# Editing an antibody Fv against a tick selenoprotein

The starting design was an antibody Fv for which modelling found no settled position on its target, putative selenoprotein W 2a from Amblyomma (possibly a single domain of it).

Target: MRLRPRFEDLKRRILAKVPHATVTGATGRTRSFEVEINGVAVYSKLKNDRFPNFEEVVTRVLEASEGKPVQPVTGTQ

Starting design: VH: EVKLLESGPGLVAPSESLSITCTISGFPLAGNNISWIRQPPGKGLEWLGVILVGGKTFFNSLFKSRLSITRDNSKSQVFLEMDSLQTDDTAMYYCAKLTAAPPGGYWGQGTSVTVSS VL: EIVMTQSPKFMSTSIGDRVNITCKATQNVGEFVTWYQQKPGQSPQALIFLADERATGVPARFTGSGSGTDFTLTINNVKSEDLADYFCLQLTQLPYTFGSGTKLEIK

In silico complex, binder last:
Amino acid sequence: MRLRPRFEDLKRRILAKVPHATVTGATGRTRSFEVEINGVAVYSKLKNDRFPNFEEVVTRVLEASEGKPVQPVTGTQ
Amino acid sequence: EVKLLESGPGLVAPSESLSITCTISGFPLAGNNISWIRQPPGKGLEWLGVILVGGKTFFNSLFKSRLSITRDNSKSQVFLEMDSLQTDDTAMYYCAKLTAAPPGGYWGQGTSVTVSS
Amino acid sequence: EIVMTQSPKFMSTSIGDRVNITCKATQNVGEFVTWYQQKPGQSPQALIFLADERATGVPARFTGSGSGTDFTLTINNVKSEDLADYFCLQLTQLPYTFGSGTKLEIK
Repeated sequence: MRLRPRFEDLKRRILAKVPHATVTGATGRTRSFEVEINGVAVYSKLKNDRFPNFEEVVTRVLEASEGKPVQPVTGTQ
Repeated sequence: EVKLLESGPGLVAPSESLSITCTISGFPLAGNNISWIRQPPGKGLEWLGVILVGGKTFFNSLFKSRLSITRDNSKSQVFLEMDSLQTDDTAMYYCAKLTAAPPGGYWGQGTSVTVSS
Repeated sequence: EIVMTQSPKFMSTSIGDRVNITCKATQNVGEFVTWYQQKPGQSPQALIFLADERATGVPARFTGSGSGTDFTLTINNVKSEDLADYFCLQLTQLPYTFGSGTKLEIK
């Protein structure tokens, strides 16, 4: 699966729950998918060799928007 | 070539304010977070704060009441303001793109700030 | 706030030696630790991302290991150009926190 469609899917899910979130992506190393929330690193595909669980990412973004500490994403897809 | 360049006043009198400009080239500022860090002479690194892509800021609580960070994406510049400087604020001040994964870990050369009567 | 306790504070070693520098976090930081090298008079340069991923251009004699709370930077076959301060950085919680630093000296 290509990385661009995965980013767009994740972005859509985030904005559905947190409409005022700023969601950005950039080209990194080949086959990487690295996630930060408010500057806090929460997931690395480089380390896990799998995409993160997108629902868990959305949950962490929602928690951050509510002022809660940002926690890592541990689930994969 | 990635480059971050700090420009500051050099010398500041006690109780005065500090303003430092970070000018960025080699990557777009608009898509990136920028941190400020300082290093007192002969000492370790102290993280001061970050300005996120969207403009939201987070500060180290030790400095929170004295700091302001702003950005101008059209000029590729990030600005640090620090109030009420004392002699123990003497340090090298850096801007940096801090990341857990590559690409990143890019630091400016630093600008020296001395707080002295 | 996560405290990164770095040891040793000072290390004096000989060319060709193997050096271990440790960081211990007060809370689980996963793999999100970066190691930096700061040579005298210079700004920090990234050595290792994600606890064990060498930055581009970093010699293979630098290796990182660990996850969770205990991290090690290993310098194999120390060379004279390795004279520097070394710092870890955690990026799993704001404020970001650096280790206190290790000054590596060559005998």

All structures and binding effects here were computed, not measured. Binder residues are marked HC (heavy chain) or LC (light chain), numbered sequentially along each chain; unmarked residues belong to the target.

## LC T56D + Y96H

With no reliable starting pose, neither LC T56 in CDR-L2 nor LC Y96 in CDR-L3 had known partners. Scoring placed the mutant about level with the start in predicted binding. LC H96 hydrogen-bonded to the target's G39 backbone, while LC D56 found no lasting contact. The start remained the current lead.

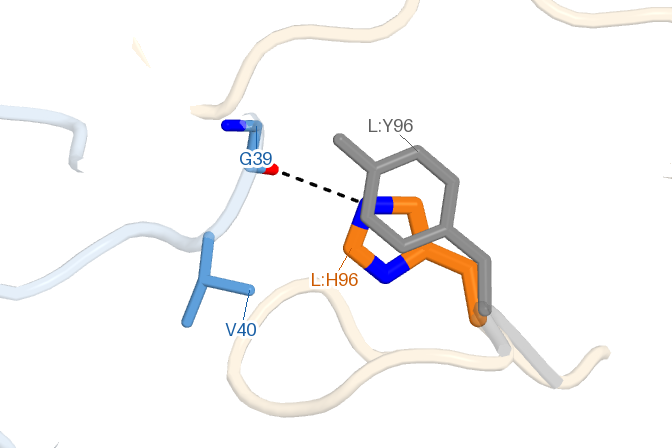
LC Y96H with target G39 and V40; close-ups show old side chains gray, new ones orange and target residues blue. Here and below, any dashes link polar atoms that lie close in one sampled model; the text goes by what most predictions agree on, which may be fewer bonds.

## LC R54Y + A55Y + L91Y + Q93F

Aromatics replaced two residues each in CDR-L2 and CDR-L3, none with established contacts. Introducing them lowered predicted binding. The mutant also lacked a dependable pose, so no contacts explained the drop, and it was discarded.

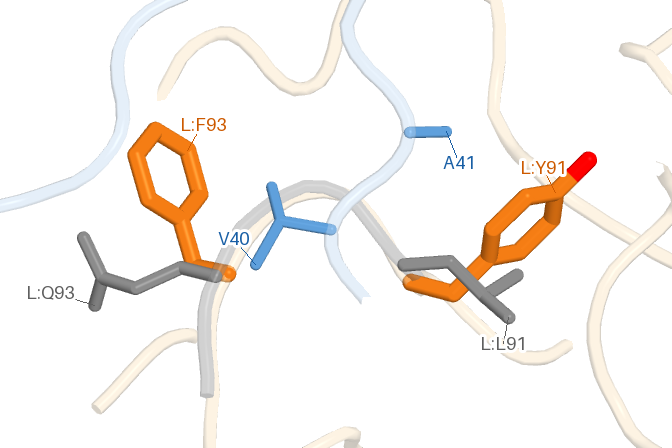
LC L91Y + Q93F with target V40 and A41.

## HC A100H + P102F

These edits enlarged two CDR-H3 residues, again without known partners. The target was predicted to find this mutant a tighter partner, and it became the current lead.

A definite pose emerged. HC H100 lay against target strand residues E34, E36 and A41, hydrogen-bonding to both glutamates and the Y43 backbone, while HC F102 rested on R29. Histidine combines a flat ring with hydrogen-bond donors, which plausibly suited this acidic patch.

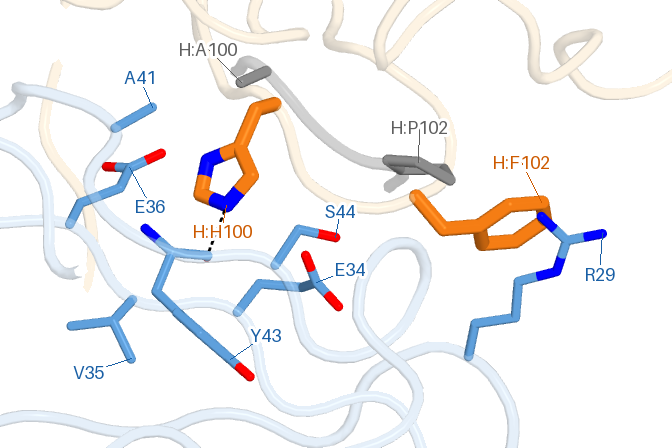
HC A100H + P102F with target R29, E34, E36, A41 and Y43.

## HC G31Y and LC F32H + L50A + E53Y

HC G31 in CDR-H1 grazed T24, and LC F32 in CDR-L1 covered A41, V42 and Y43. In CDR-L2, LC L50 lay against S44 and helical L46 and K47, while LC E53 formed salt bridges with R29 and K47. With the edits applied, predicted binding fell sharply. The pose became uncertain, perhaps because nonpolar packing was stripped from LC 32 and 50 together. The current lead stayed.

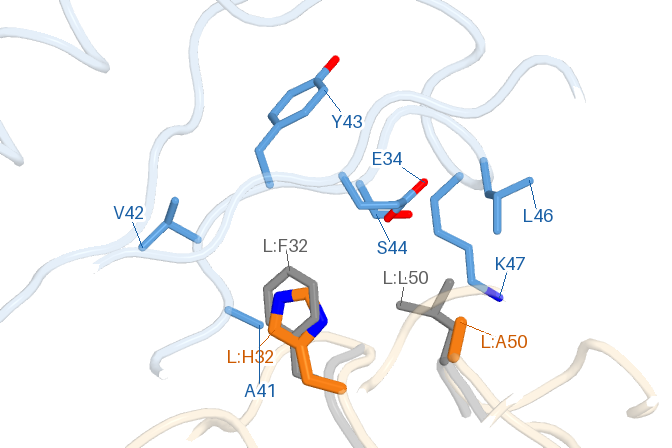
LC F32H + L50A with target A41, V42, Y43, S44, L46 and K47.

## HC G54N + F102P and LC E53I + Y96L

HC G54 in CDR-H2 brushed T22, HC F102 rested on R29, LC E53 paired with R29 and K47, and LC Y96 hydrogen-bonded to the G39 backbone. These edits probably left the binder holding more tightly, by prediction, and all were carried forward.

HC N54 packed on T22, the restored HC P102 still met R29, and HC F58 gained contact with N38. LC I53 and LC L96 made only glancing contacts. Evidently the lost salt bridges and the ring at HC 102 were dispensable, suggesting that HC H100 had driven the earlier gain.

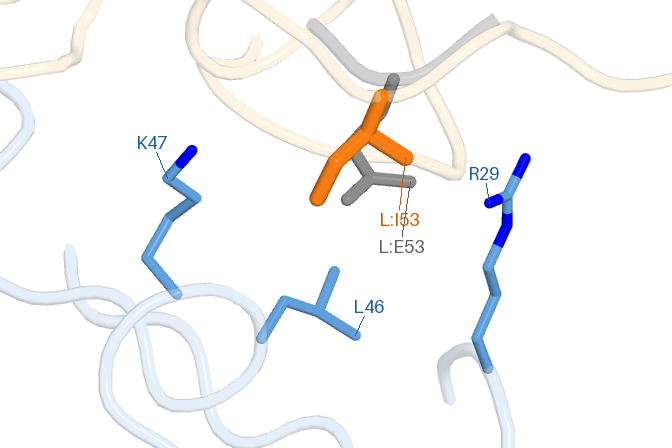
LC E53I with target R29, L46 and K47.

## HC L52H + N54S and LC Q93V + L96R

In CDR-H2, HC L52 leaned on N38 and HC N54 on T22; LC Q93 and LC L96 skimmed V40 and G39. Computed binding placed the mutant far below the current lead, and it was rejected. No trustworthy pose remained. A ring and a long arginine may have crowded the target's N38–G39 loop.

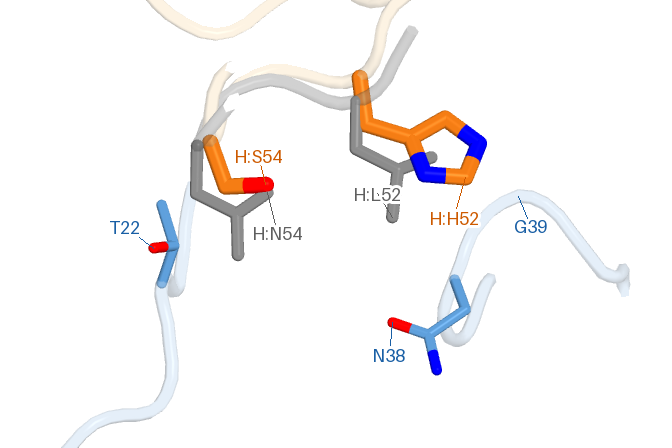
HC L52H + N54S with target T22, N38 and G39.

## HC L52F and LC D52I

HC L52 touched N38, and LC D52 in CDR-L2 formed a salt bridge with K47. Introducing this pair greatly lowered predicted binding, so neither edit was kept. The model no longer placed the binder reliably. Extra bulk beside N38 or loss of the lysine's charge partner could each have been responsible.

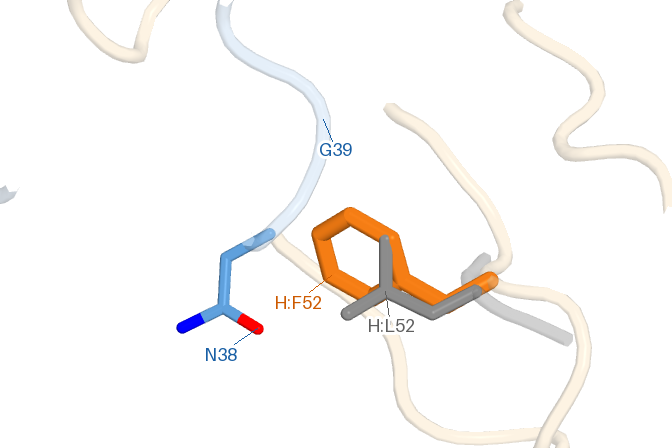
HC L52F with target N38 and G39.

## HC V53T + F58Y and LC L94F + L96S

In CDR-H2, HC V53 contacted T22 and HC F58 contacted N38; in CDR-L3, LC L94 met V40 and LC L96 grazed G39. The target was expected to find this a much looser partner, and the current lead stood. Without a settled pose the cause was unclear, though larger groups on both sides of N38 may have fitted poorly.

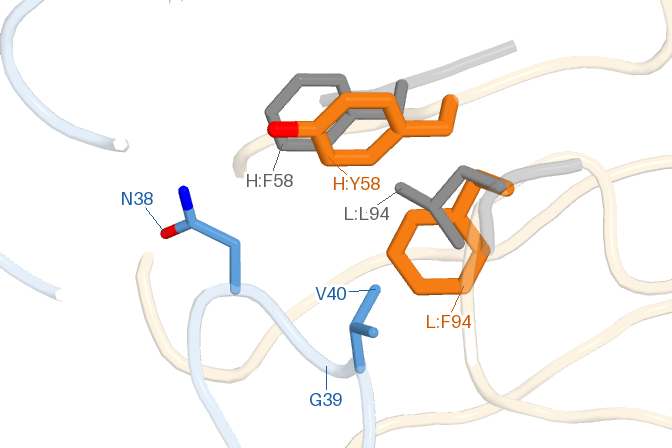
LC L94F and HC F58Y with target N38, G39 and V40.

## LC A55S + L91V + T92I + L94E

LC A55 had no steady partner. LC L91 joined A41 through a backbone-to-backbone hydrogen bond, LC T92 brushed V40, A41 and V70, and LC L94 lay on V40. With these edits, modelled binding went down and the mutant was dropped. Its pose was uncertain. Beta-branched residues might have distorted CDR-L3, or a charge might have sat badly against V40.

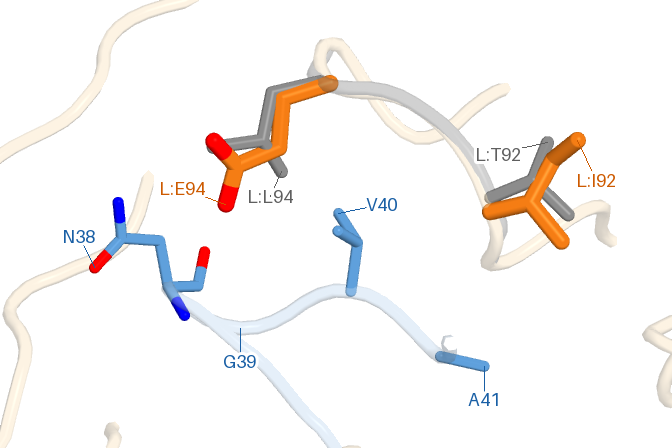
LC L94E + T92I with target N38, G39, V40 and A41.

## HC L52N + P103D and LC G30L + L94Q

HC L52 packed against N38 and LC L94 against V40, whereas HC P103 in CDR-H3 and LC G30 in CDR-L1 had no regular partners. The prediction was that these edits left the binder gripping more tightly, and the mutant became the current lead.

HC N52 hydrogen-bonded to N38, and LC Q94 reached that residue's backbone while still covering V40. HC D103 formed a salt bridge with R29, and LC L30 met P72. Nearby, HC N54 gained a hydrogen bond to T22, as did the HC G31 backbone to T24. Neutral amides likely suited the polar N38 loop, although no edit could be credited alone.

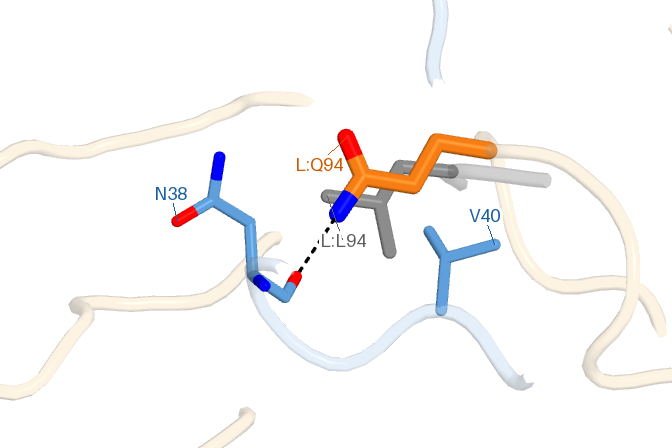
LC L94Q with target N38 and V40.

## HC P102R and LC L91V

HC P102 nestled against R29 and L46, and LC L91 held its backbone bond to A41. Scoring put predicted binding far below the current lead, which was retained.

LC V91 preserved that bond. HC R102 contacted R29 but left L46, and HC H100 lost hold of E34 and V35. Placing one arginine beside another may have shifted CDR-H3, though LC L91V had also appeared in an earlier unfavorable mutant.

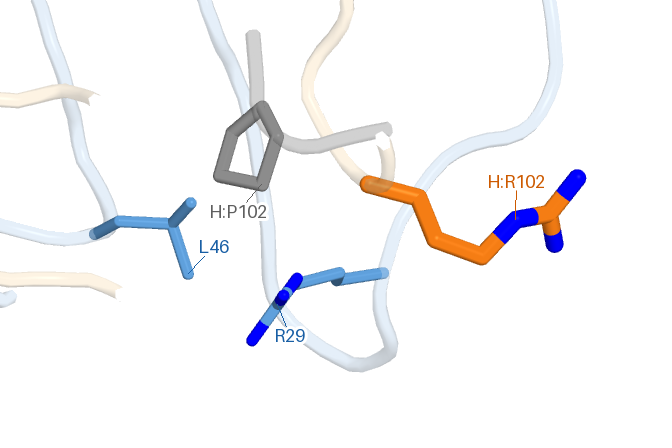
HC P102R with target R29 and L46.

## HC N33Y + N54L and LC L50H + L91I

HC N33 in CDR-H1 skimmed N38 and G39, and HC N54 hydrogen-bonded to T22. LC L50 covered S44, L46 and K47, and LC L91 bonded to the A41 backbone. Introducing the edits reduced computed binding steeply, and they were abandoned. No clear pose survived. Leucine could not supply asparagine's hydrogen bond, and histidine was probably a poor substitute against nonpolar L46.

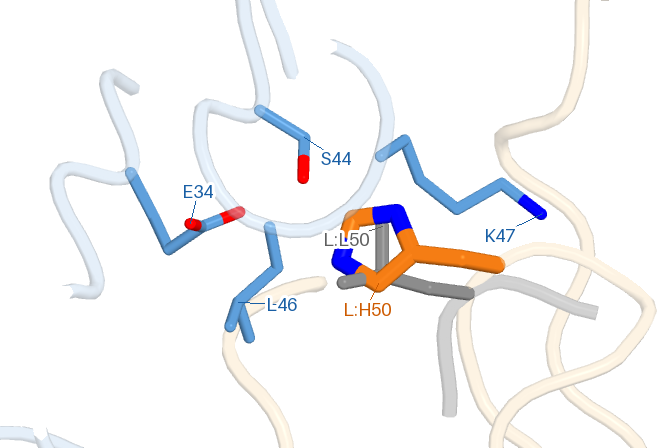
LC L50H with target S44, L46 and K47.

## HC N33F and LC L50V + I53V + L91M

HC N33, LC L50 and LC L91 had the contacts just described, and LC I53 leaned on L46. The target was predicted to find this a far looser partner, leaving the current lead in place.

HC F33 packed on N38 and G39, LC V53 kept L46, and LC M91 kept the backbone bond. However, LC V50 touched only K47, and HC N54 lost its bond to T22. Valine seemed too short to fill the site at LC 50.

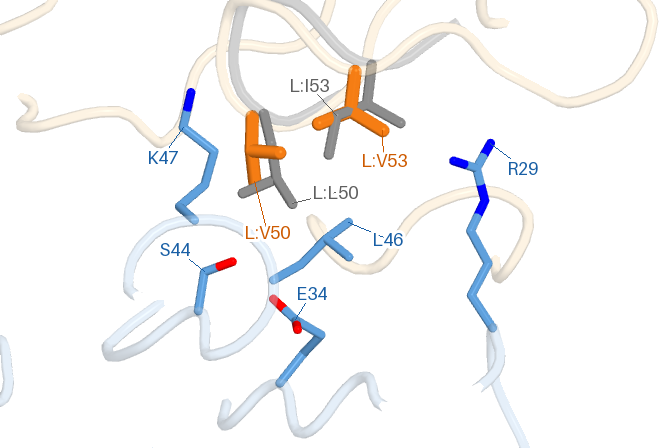
LC L50V + I53V with target S44, L46 and K47.

## HC V53P + G55N

HC V53 rested on T22, while HC G55, further along CDR-H2, had no persistent contact. With this pair applied, predicted binding went up, giving a new current lead.

HC P53 still met T22, and HC N55 remained unengaged. HC N33 now packed on N38, while HC H100 lost its hydrogen bond to E34. These changes hardly explained the gain; proline may have steadied the loop in a favorable shape.

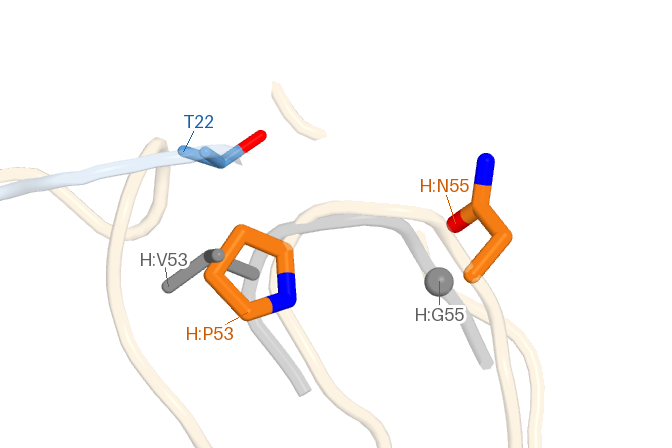
HC V53P + G55N with target T22.

## HC D103L and LC F32Y + L50I + L91F

HC D103 paired with R29, LC F32 covered A41 through Y43, LC L50 spanned S44, L46 and K47, and LC L91 bonded to A41. The edits probably left the binder holding less tightly, according to the model, and were not kept.

The LC contacts persisted, and LC Y32 added a hydrogen bond to the Y43 backbone. HC L103 merely packed on G28 and R29, making the missing salt bridge a plausible cause.

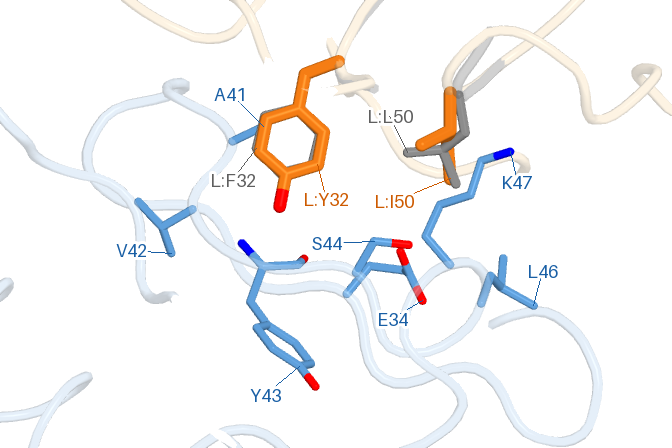
LC L50I + F32Y with target A41, V42, Y43, S44, L46 and K47.

## HC H100A + D103L and LC E31D + L96K

HC H100 engaged E34, V35, E36, A41 and Y43, and HC D103 paired with R29. LC E31 in CDR-L1 touched K47, and LC L96 grazed G39. Predicted binding placed the mutant far beneath the current lead, so it was set aside.

HC A100 retained only a backbone bond to E36, the R29 salt bridge vanished, and CDR-H2 lost hydrogen bonds to N38 and T22. LC D31 still met K47, and LC K96 bonded to the G39 backbone. Losing the histidine likely deepened the fall.

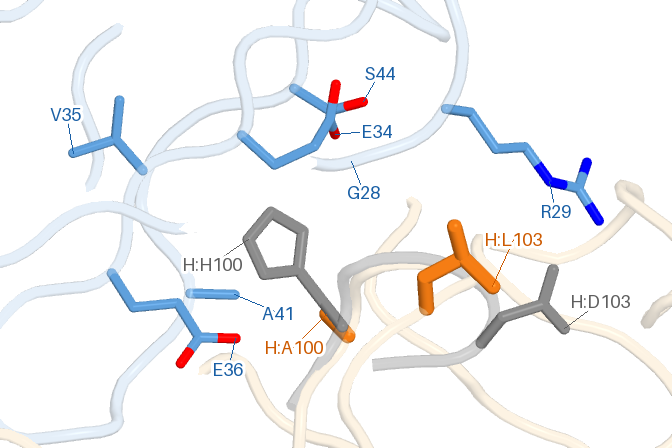
HC H100A + D103L with target R29, E34, V35, E36 and A41.

## HC N52L + T99S + H100S + A101G

HC N52 hydrogen-bonded to N38. In CDR-H3, HC T99 bonded to E36, HC H100 lay across the strands, and HC A101 touched E34. Introducing these edits cut expected binding severely, and the current lead was unchanged.

HC S100 still bonded to E36 but lost the ring's packing. HC S99 and HC G101 barely reached their partners, and HC L52 touched N38 without bonding. Hydrogen bonding at HC 100 apparently could not sustain a loop pared down so far.

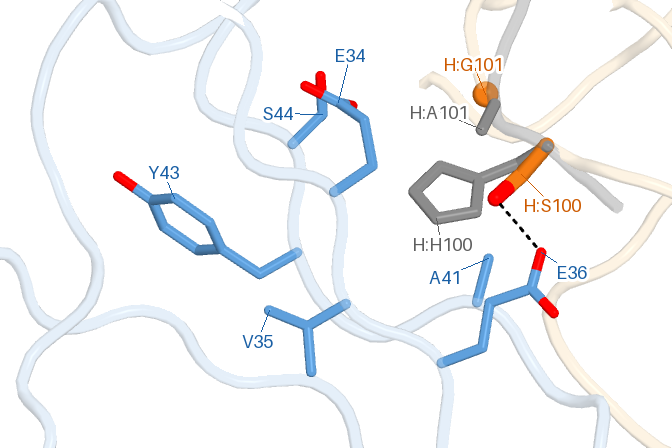
HC H100S + A101G with target E34, V35, E36, A41 and Y43.

## HC P53H + A101K and LC F32M + I53V

HC P53 contacted T22, HC A101 contacted E34, LC F32 covered A41 through Y43, and LC I53 met L46. The target was predicted to find this a much looser partner, and the mutant was discarded.

HC H53, HC K101 and LC V53 kept those partners, but the lysine formed no salt bridge. LC M32 lost V42, and the heavy chain's hydrogen bonds to T22 and T24 disappeared. Poorer strand coverage and a displaced CDR-H2 may both have contributed.

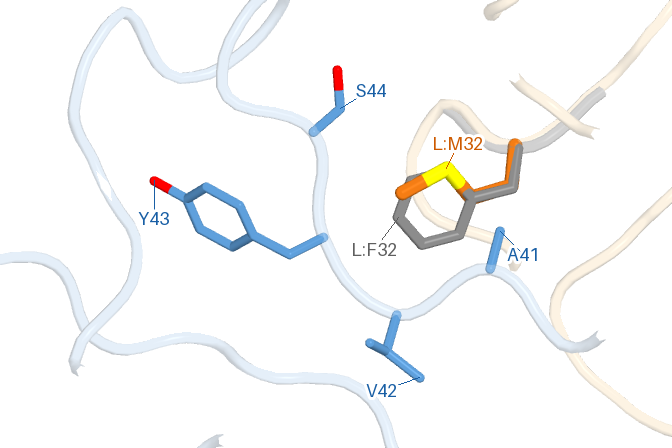
LC F32M with target A41, V42, Y43 and S44.

## The final design

The best design carried HC L52N + V53P + G54N + G55N + A100H + P103D and LC G30L + E53I + L94Q + Y96L. It had a confidently modelled interface and far better predicted binding than the start.

Final design: VH: EVKLLESGPGLVAPSESLSITCTISGFPLAGNNISWIRQPPGKGLEWLGVINPNNKTFFNSLFKSRLSITRDNSKSQVFLEMDSLQTDDTAMYYCAKLTHAPDGGYWGQGTSVTVSS VL: EIVMTQSPKFMSTSIGDRVNITCKATQNVLEFVTWYQQKPGQSPQALIFLADIRATGVPARFTGSGSGTDFTLTINNVKSEDLADYFCLQLTQQPLTFGSGTKLEIK

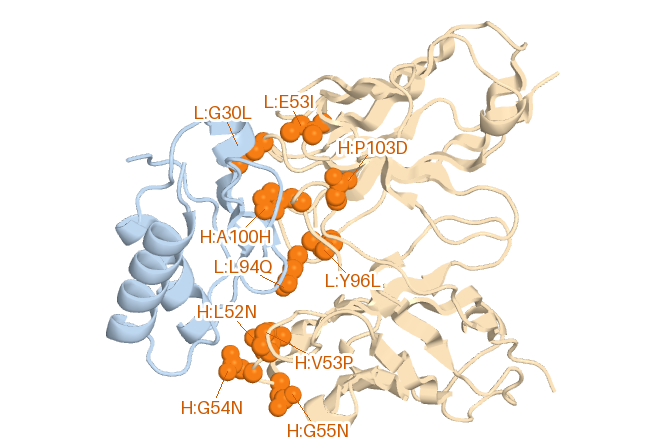
The final complex, target pale blue and binder pale orange, with side chains that differ from the start as orange spheres.

## What this target wants from a binder

Because edits came in groups, each preference is an inference. At the center, the predictions favored histidine at HC 100, packing and hydrogen-bonding across the target's E34–E36 strand, flanked by HC T99 and HC A101. Target R29 was best served by proline at HC 102 and aspartate at HC 103.

The target's polar loops favored neutral amides: HC N52 and LC Q94 at N38, and HC N54 at T22, beside HC P53. Nonpolar coverage came from LC F32 on A41 through Y43, LC L50 and LC I53 at L46, and LC L30 on P72. LC D52 supplied a countercharge for K47, and the LC L91 backbone paired with A41.

The predictions argued against shrinking HC 100 or LC 50, adding bulky rings around N38, placing positive charge beside R29, or removing the aspartates facing R29 and K47. They also favored leaving LC L91 alone, since every mutant that changed it fared worse, even when its backbone bond survived.